# Antibody Fv design against the YieP gntR-type HTH domain

The target is the gntR-type HTH domain of YieP, an uncharacterized HTH-type transcriptional regulator from Escherichia coli.

Target sequence: KNLSYVLAEKLAQRILKGEYEPGTILPGEIELGEQFGVSRTAVREAVKTLTAKGMVLPRPRIGTRVMPQ

Starting Fv, numbered sequentially along each chain: VH: EVQLVESGGDLVKPGGSLKLSCAASGFDYDDDVESWVRQTPDKRLEWVATIISFTDMIYYPDTVKGRFTISRDNAKNTLYLQMSSLKSEDTAMYYCTRDNLLGPGGKEAKDYWGQGTSVTVSS VL: NIMMTQSPSSLAVSAGEKVTMNCKSSQSLLDKYLGIYALAWYQQKPGQSPKLLIYWAKTRASGVPDRFTGSGSGTDFTLTISSVQTEDLAVYYCHQYISTNSWTFGGGTKLEIK

Predicted starting complex, target first:
């Protein structure tokens, strides 16, 4: 499986476990890439996947908000 | 080295259509939020459209919804604004902008504006 | 839509003087999760496109001199220039980005140097 899929699963689990609290802003794409050892493109794809699932919501200028589940 | 260059502005009659382009260069493609903002002859600034590149989420104010379409061509690194059913109120200098998401992660705010392209809607 | 009202519409001062301009929104700009206000200030010098000065009401953008200070909360916000320089001749706009479908700008404050 590709790195973006693996990252999306890891981030989803952190959200479901409450390690990223609802309403907070995810770390930025560069920070996530460094934390997980993946490219910024892989991070963007992972965030896009989480957005499609309703788990996060990118807000222009504000950041990517973790949504309540 | 970071540049945004708008083109396609013209004089058009009411009811007409026009497609604006914005060519981007020198970007490292962090957290892209791409927008069109216009400045009317009385110098008021009005937001027109936004696309968030990595999610393809698109936003418009009610004033242009249904008449304007934002899109982009990733291969050409170019943002577009397709305008239709133009009205005299659409007369403005149109700027394309690119900025980053400003979450609390300590990221430095970046905003880039082009020089603008002039659209005049008149009989 | 969130209405943004700036005052004064224009003012003229001598170089070195302190300038204060105000921006009022028709509703709170608080991001309730972050506890900060989604308000920006832009500077537009003659013949140029706008440039971001302040975001989140109080944070200076990169490269902005420390003479520019943003303050305020709720619906009332202020941009202060502690010692105006001749290059500060511009129109200043406030802008709210709390609503994804209604980003609005104030009408601007024109700053002139006597």
């Amino acid at each position: 499986k590709n790195l973006s899929y693996v990252l999306a699963e890891k981030l989803a689990q952190r959200i479901l476990k409450g390690e990223y609290e609802p309403g907070t802003i995810l770390p930025g794409e560069i920070e996530l890439g460094e934390q997980f050892g993946v490219s910024r493109t892989a991070v963007r794809e992972a965030v896009k996947t989480l957005t499609a699932k309703g788990m996060v919501l990118p807000r222009p200028r504000i950041g990517t908000r973790v949504m309540p589940q | 080295e970071v540049q945004l260059v708008e083109s396609g502005g013209d004089l058009v009659k009411p009811g007409g259509s026009l497609k604006l382009s914005c060519a981007a260069s020198g970007f490292d493609y962090d957290d892209d939020v791409e927008s069109w903002v216009r400045q009317t002859p009385d110098k008021r600034l009005e937001w027109v459209a936004t696309i968030i590149s990595f999610t393809d989420m698109i936003y418009y104010p009610d004033t242009v919804k249904g008449r304007f379409t934002i899109s982009r061509d990733n291969a050409k690194n170019t943002l577009y604004l397709q305008m239709s059913s133009l009205k005299s109120e659409d007369t403005a200098m149109y700027y394309c902008t690119r900025d980053n998401l400003l979450g609390p992660g300590g990221k430095e705010a970046k905003d880039y504006w082009g020089q603008g392209t002039s659209v005049t809607v008149s009989s | 839509n969130i209405m943004m009202t700036q005052s004064p519409s224009s003012l003229a001062v001598s170089a070195g003087e302190k300038v204060t301009m105000n921006c009022k929104s028709s509703q709170s700009l608080l991001d309730k999760y972050l506890g900060i206000y989604a308000l920006a200030w832009y500077q537009q010098k003659p013949g140029q496109s706008p440039k971001l000065l302040i975001y989140w009401a109080k944070t200076r953008a990169s490269g902005v001199p420390d003479r520019f200070t943003g303050s305020g909360s709720g619906t009332d916000f202020t941009l202060t220039i502690s010692s105006v320089q001749t290059e500060d001749l511009a129109v200043y706009y406030c802008h709210q980005y709390i609503s994804t479908n209604s980003w609005t700008f104030g009408g601007g404050t024109k700053l002139e140097i006597k």

All structures, gains, losses and ties described here are computed, not measured.

## 1. Heavy Leu102 to Ile

From what the model says, heavy Leu102 to Ile likely has no effect on binding. In CDR-H3, leucine rests against the target's Arg61, while isoleucine only grazes Arg61, Ile62 and Gly63. That looser fit seems to cost little, and the starting design stays.

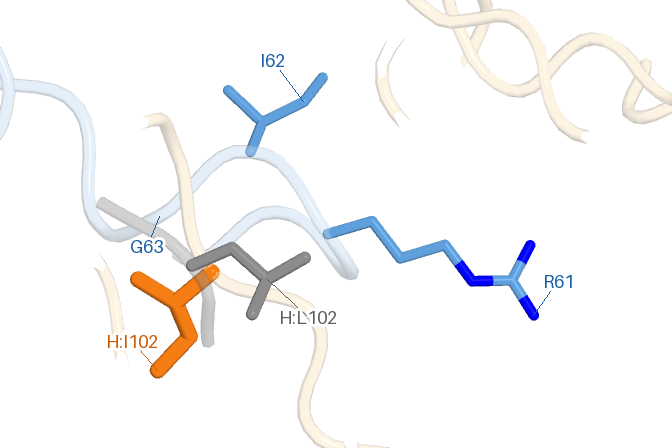
Heavy Leu102 to Ile near target Arg61, Ile62 and Gly63, with the old side chain gray, the new one orange and the target's residues blue. Throughout, dashed lines are the polar contacts of just the one model drawn; a bond that most other predictions lack is treated as absent in the text.

## 2. Heavy Gly103 to Asp

With heavy Gly103 to Asp, the binder is predicted to track the best design so far closely. Glycine makes a backbone hydrogen bond with target Ile62. Aspartate instead meets Gly28 and bonds to the backbone of Glu29, whose nearby negative charge may offset any benefit. Glycine is kept.

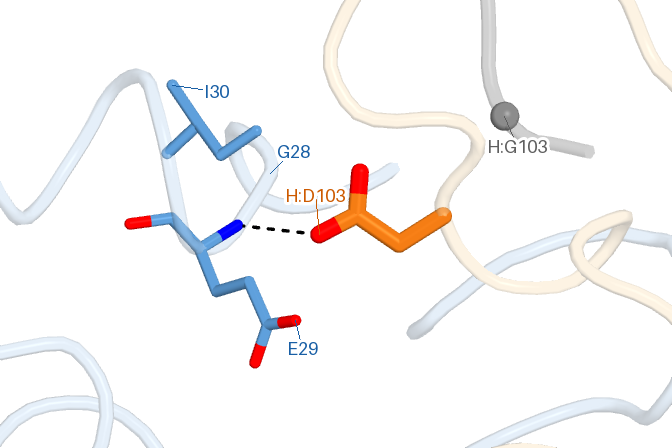
Heavy Gly103 to Asp near target Gly28, Glu29 and Ile30, with the old binder laid onto the new pose.

## 3. Heavy Ala109 to Leu and light Tyr97 to Phe

If the binder takes on heavy Ala109 to Leu and light Tyr97 to Phe, its engagement with the target will likely be enhanced. In CDR-H3, leucine reaches target Arg61, where alanine has no steady contact. In CDR-L3, phenylalanine keeps tyrosine's contacts with Arg61 and Ile62. More nonpolar surface around the arginine may help, though neither substitution is tested alone. Both carry forward.

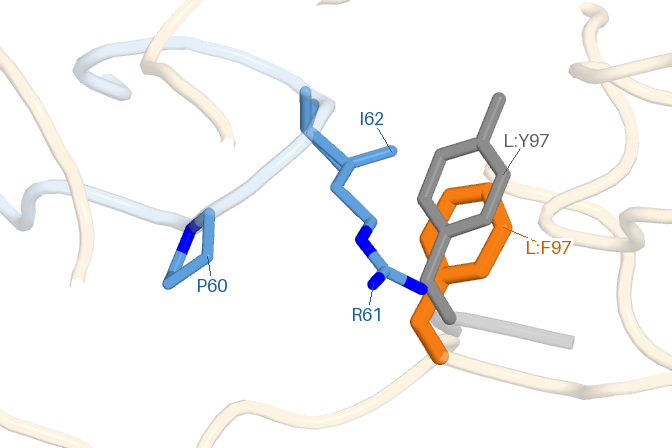
Light Tyr97 to Phe beside target Pro60, Arg61 and Ile62.

## 4. Light Phe97 to Gly and Ile98 to Leu

Relative to the best design so far, light Phe97 to Gly with Ile98 to Leu makes the predicted interaction weaker. Glycine gives up the ring's contacts with target Arg61 and Ile62 and just brushes Arg59. Leucine retains isoleucine's backbone hydrogen bond to Arg59, so the missing ring is the likelier cause. The pair is dropped.

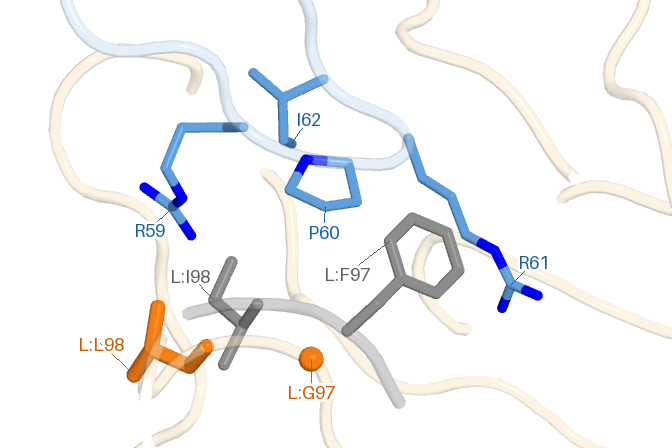
Light Phe97 to Gly and Ile98 to Leu along target Arg59 through Ile62.

## 5. Heavy Leu101 to Thr

The heavy Leu101 to Thr variant gains predicted affinity. Leucine in CDR-H3 lies along target Pro58, Arg59 and Pro60, whereas threonine sits against Arg61 and hydrogen-bonds to its backbone. Light Thr100 and Trp103 also gain contact with Pro60 and Arg61, respectively. A smaller, polar side chain may let this target loop settle more closely. Threonine carries forward.

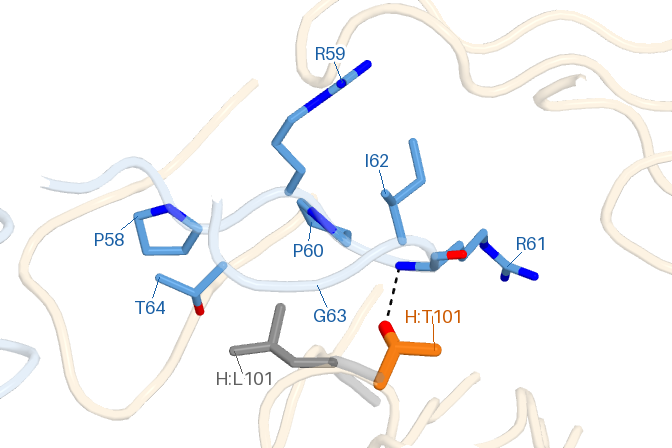
Heavy Leu101 to Thr beside target Pro58 through Thr64.

## 6. Heavy Asp99 to Asn and light Leu34 to Met

According to the model, heavy Asp99 to Asn with light Leu34 to Met likely diminishes binding greatly. Asparagine in CDR-H3 still touches target Arg61 but cannot form aspartate's salt bridge, and heavy Thr101 loses its hydrogen bond. Methionine in CDR-L1 meets target Ile25 as leucine does, which points to the lost charge as the main problem. Neither is kept.

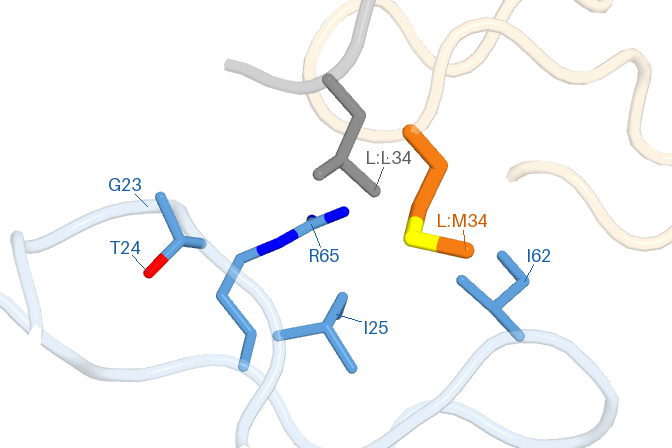
Light Leu34 to Met near target Gly23, Ile25, Ile62 and Arg65.

## 7. Light Tyr33 to Ile

As long as light Tyr33 to Ile is included, the binder is expected to underperform the best design so far. Both side chains touch target Gly23 and Arg65 from CDR-L1, so the contacts alone do not explain the decline. A flat ring may cover this surface better than a branched chain. Tyrosine stays.

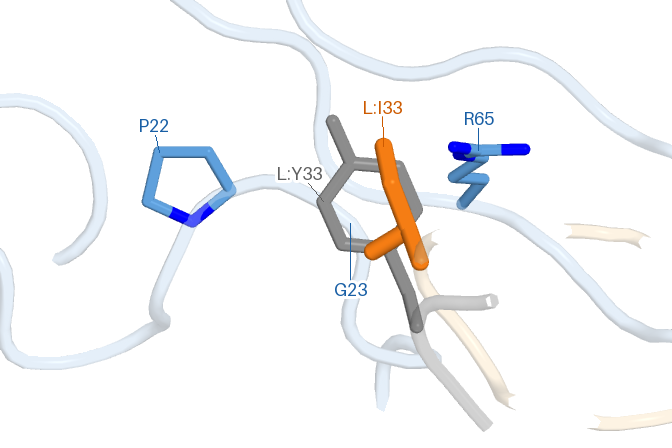
Light Tyr33 to Ile near target Pro22, Gly23 and Arg65.

## 8. Light Trp56 to Lys and Phe97 to Leu

If light Trp56 becomes Lys and Phe97 becomes Leu, engagement will likely be impaired. Tryptophan in CDR-L2 hydrogen-bonds to the backbone of target Arg61, while lysine hardly reaches that loop. Leucine keeps the Arg61 contact and adds a backbone bond to Arg59, but loses Ile62. Heavy Asp111 also loses its salt bridge to Arg61. Either substitution could be responsible, and both are discarded.

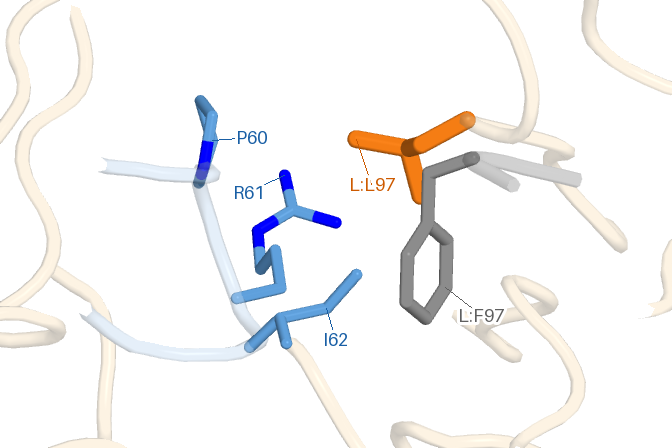
Light Phe97 to Leu beside target Pro60, Arg61 and Ile62.

## 9. Light Phe97 to Gln

Compared with the best design so far, light Phe97 to Gln weakens the modelled interaction. Glutamine touches target Arg61 but not Ile62, and light Thr100 and Trp103 lose their contacts with Pro60 and Arg61. This lone substitution suggests that the ring matters for reaching Ile62 and supporting the rest of CDR-L3. Phenylalanine stays.

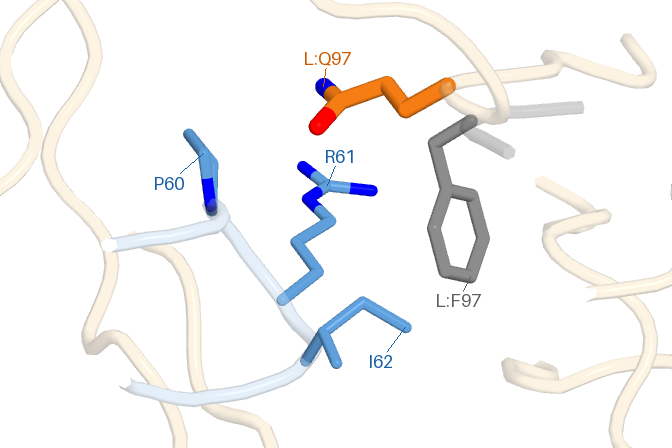
Light Phe97 to Gln beside target Pro60, Arg61 and Ile62.

## 10. Heavy Phe54 to Leu and light Phe97 to Leu

The variant with heavy Phe54 to Leu and light Phe97 to Leu loses a great deal of predicted affinity. In CDR-H2, leucine still meets Arg44 and Val47 on a target helix, though it offers less surface than phenylalanine. Light Leu97 again misses target Ile62. The contacts do not fully account for so large a drop, and neither substitution is retained.

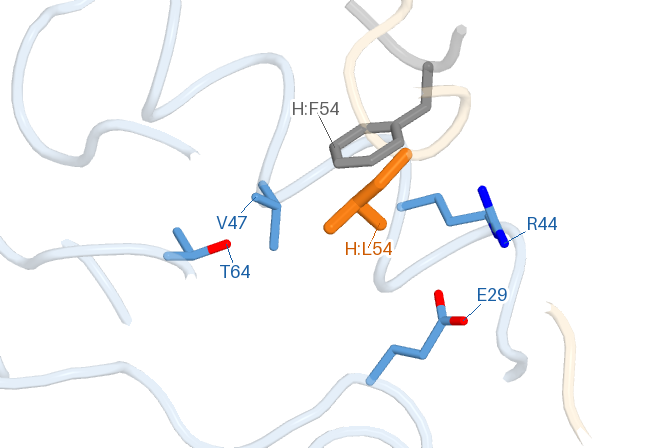
Heavy Phe54 to Leu near target Glu29, Arg44, Val47 and Thr64.

## 11. Heavy Pro104 to Val and light Tyr33 to Trp

The model indicates that heavy Pro104 to Val with light Tyr33 to Trp likely enhances binding. In CDR-H3, proline skims target Ile30 and valine skims Gly28. Tryptophan keeps tyrosine's contacts with Gly23 and Arg65 and extends to Pro22 and Pro68. Its broader ring is the plausible source of the gain, although valine may contribute. Heavy Thr101 meanwhile trades its hydrogen bond for contact with target Ile62. Both substitutions carry forward.

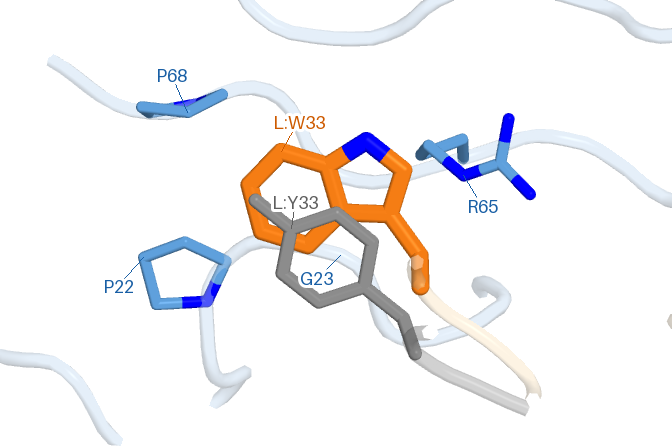
Light Tyr33 to Trp against target Pro22, Gly23, Arg65 and Pro68.

## 12. Light Ser99 to Asp

With light Ser99 to Asp included, the binder should roughly match the best design so far in predicted binding. Serine in CDR-L3 only brushes target Arg59, and aspartate finds no steady partner. A negative charge apparently adds little without a salt bridge to go with it. Serine stays.

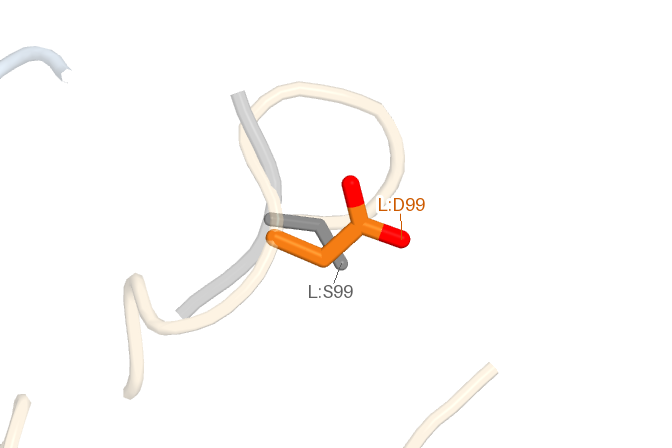
Light Ser99 to Asp, with no target residue close enough to be drawn.

## 13. Heavy Leu109 to Arg and light Trp56 to Phe

If the binder takes on heavy Leu109 to Arg and light Trp56 to Phe, engagement will likely be preserved. Arginine keeps leucine's contact with target Arg61 but brings a like charge close. Phenylalanine loses tryptophan's hydrogen bond to the Arg61 backbone and makes only glancing contact. Both look unfavorable, and new bonds from heavy Asp31 and Asp32 to target Arg44 and Arg40 may compensate. The pair is not adopted.

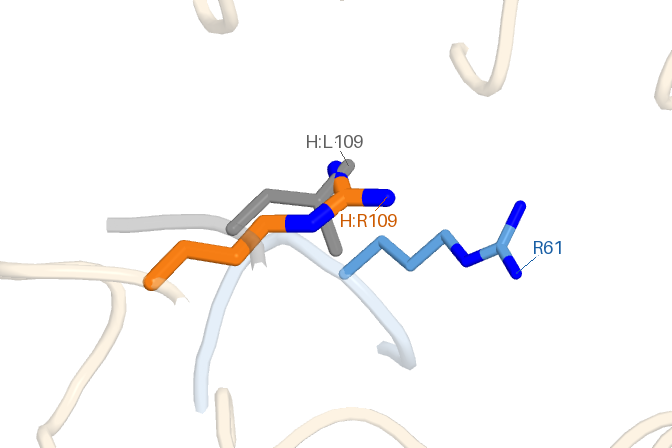
Heavy Leu109 to Arg beside target Arg61.

## 14. Heavy Leu102 to Ile and Gly103 to Leu

Relative to the best design so far, heavy Leu102 to Ile with Gly103 to Leu makes the predicted interaction neither stronger nor weaker. Position 102 moves from target Arg59 and Gly63 to a backbone hydrogen bond with Glu29. Position 103 keeps its backbone bond to Glu29 and adds Ile30. Heavy Asp99 loses its salt bridge while Thr101 regains its hydrogen bond, so the rearrangement may simply balance out. Neither substitution is kept.

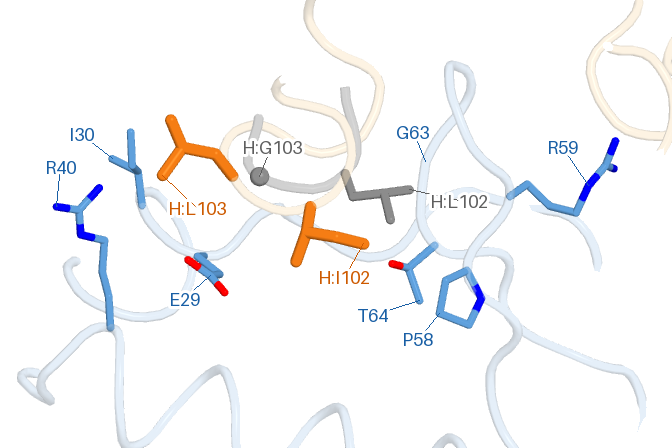
Heavy Leu102 to Ile and Gly103 to Leu near target Glu29, Ile30, Arg59 and Gly63.

## 15. Heavy Asp99 to Asn and Asp111 to Leu

The variant with heavy Asp99 to Asn and Asp111 to Leu suffers a large loss of predicted affinity. Both CDR-H3 aspartates form salt bridges with target Arg61, and neither replacement is charged. The variant cannot be placed reliably on the target, so its contacts are unknown. Removing both acidic partners probably undermines the site that holds Arg61. The aspartates stay.

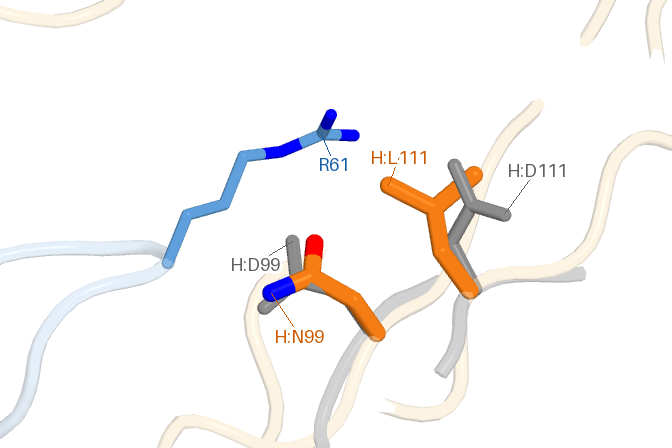
Heavy Asp99 to Asn and Asp111 to Leu near target Arg61, with the variant laid onto the earlier design's pose.

## 16. Heavy Tyr29 to Lys and Ile52 to Ala

From what the model says, heavy Tyr29 to Lys with Ile52 to Ala likely diminishes binding sharply. Tyrosine in CDR-H1 leans on target Arg40, which the positively charged lysine scarcely touches. In CDR-H2, alanine loses isoleucine's contact with target Pro60. Charge repulsion, lost nonpolar contact or both could be the cause. The pair is dropped.

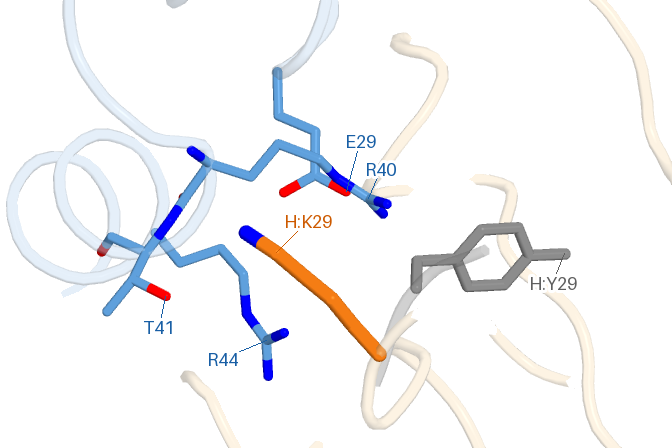
Heavy Tyr29 to Lys near target Glu29, Arg40, Thr41 and Arg44.

## 17. Heavy Thr101 to Tyr and light Trp33 to Arg

With heavy Thr101 to Tyr and light Trp33 to Arg, the binder is predicted to fall far short of the best design so far. Tyrosine leaves target Arg61 and Ile62 to touch Pro58 and hydrogen-bond to Thr64. Arginine keeps Gly23, loses Pro22 and Pro68, and places a positive charge near target Arg65. Bulk at one site and repulsion at the other may both hurt. Neither is kept.

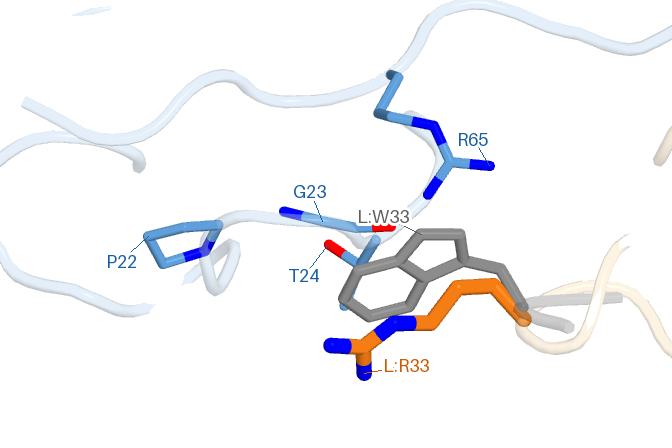
Light Trp33 to Arg near target Pro22, Gly23, Thr24 and Arg65, with the old binder laid onto the new pose.

## 18. Heavy Tyr29 to Ala

If heavy Tyr29 becomes Ala, engagement will likely be preserved. The ring's contact with target Arg40 gives way to hydrogen bonds from the binder's backbone to Arg40 and Arg44. The ring thus seems dispensable, which suggests that candidate 16 suffers from the added lysine or the loss of heavy Ile52. Tyrosine stays.

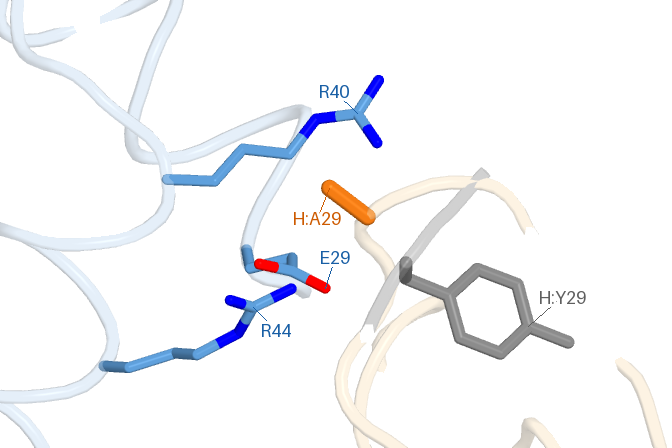
Heavy Tyr29 to Ala near target Glu29, Arg40 and Arg44.

## Overall best design

Candidate 11 is the overall best, with a confidently modelled interface and far better predicted binding than the start. It carries heavy Leu101 to Thr, Pro104 to Val and Ala109 to Leu, plus light Tyr33 to Trp and Tyr97 to Phe.

Final sequence: VH: EVQLVESGGDLVKPGGSLKLSCAASGFDYDDDVESWVRQTPDKRLEWVATIISFTDMIYYPDTVKGRFTISRDNAKNTLYLQMSSLKSEDTAMYYCTRDNTLGVGGKELKDYWGQGTSVTVSS VL: NIMMTQSPSSLAVSAGEKVTMNCKSSQSLLDKWLGIYALAWYQQKPGQSPKLLIYWAKTRASGVPDRFTGSGSGTDFTLTISSVQTEDLAVYYCHQFISTNSWTFGGGTKLEIK

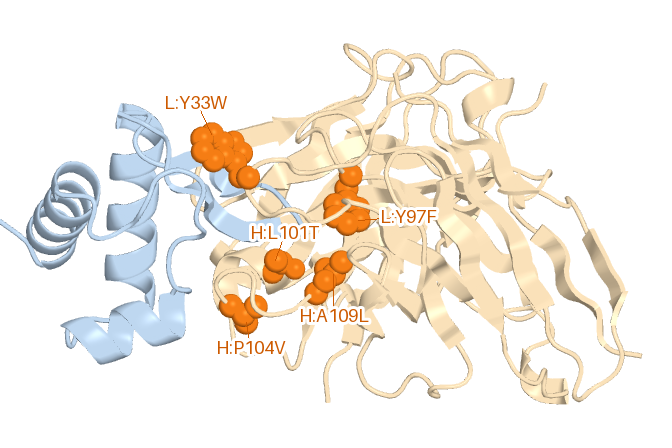
The whole final complex, with the target pale blue, the binder pale orange and side chains that differ from the start as orange spheres.

## What this target wants from a binder

The predictions favor surrounding target Arg61 with acidic and nonpolar groups. Heavy Asp99 and Asp111 supply salt bridges, while heavy Leu109, light Phe97 and light Trp103 lie against it. Light 97 does best with an aromatic ring that also reaches target Ile62, and heavy 101 with a small, polar threonine.

They also favor a broad aromatic at light 33, spanning target Pro22, Gly23, Arg65 and Pro68. Heavy Ile52 against target Pro60 and heavy Phe54 against Arg44 and Val47 appear worth keeping, though each is changed only in a pair. Further salt bridges join heavy Asp31 to target Arg44, heavy Asp56 to Lys48, heavy Lys107 to Glu31, and light Asp31 to Arg59 and Arg65.

The predictions argue against neutralizing the aspartates around target Arg61 or removing the rings at light 33 and 97. Added positive charge near the target's arginines looks risky, although heavy Arg109 is tolerated alongside light Phe56. The substitutions tried at heavy 102, heavy 103 and light 99, and alanine at heavy 29, make little predicted difference.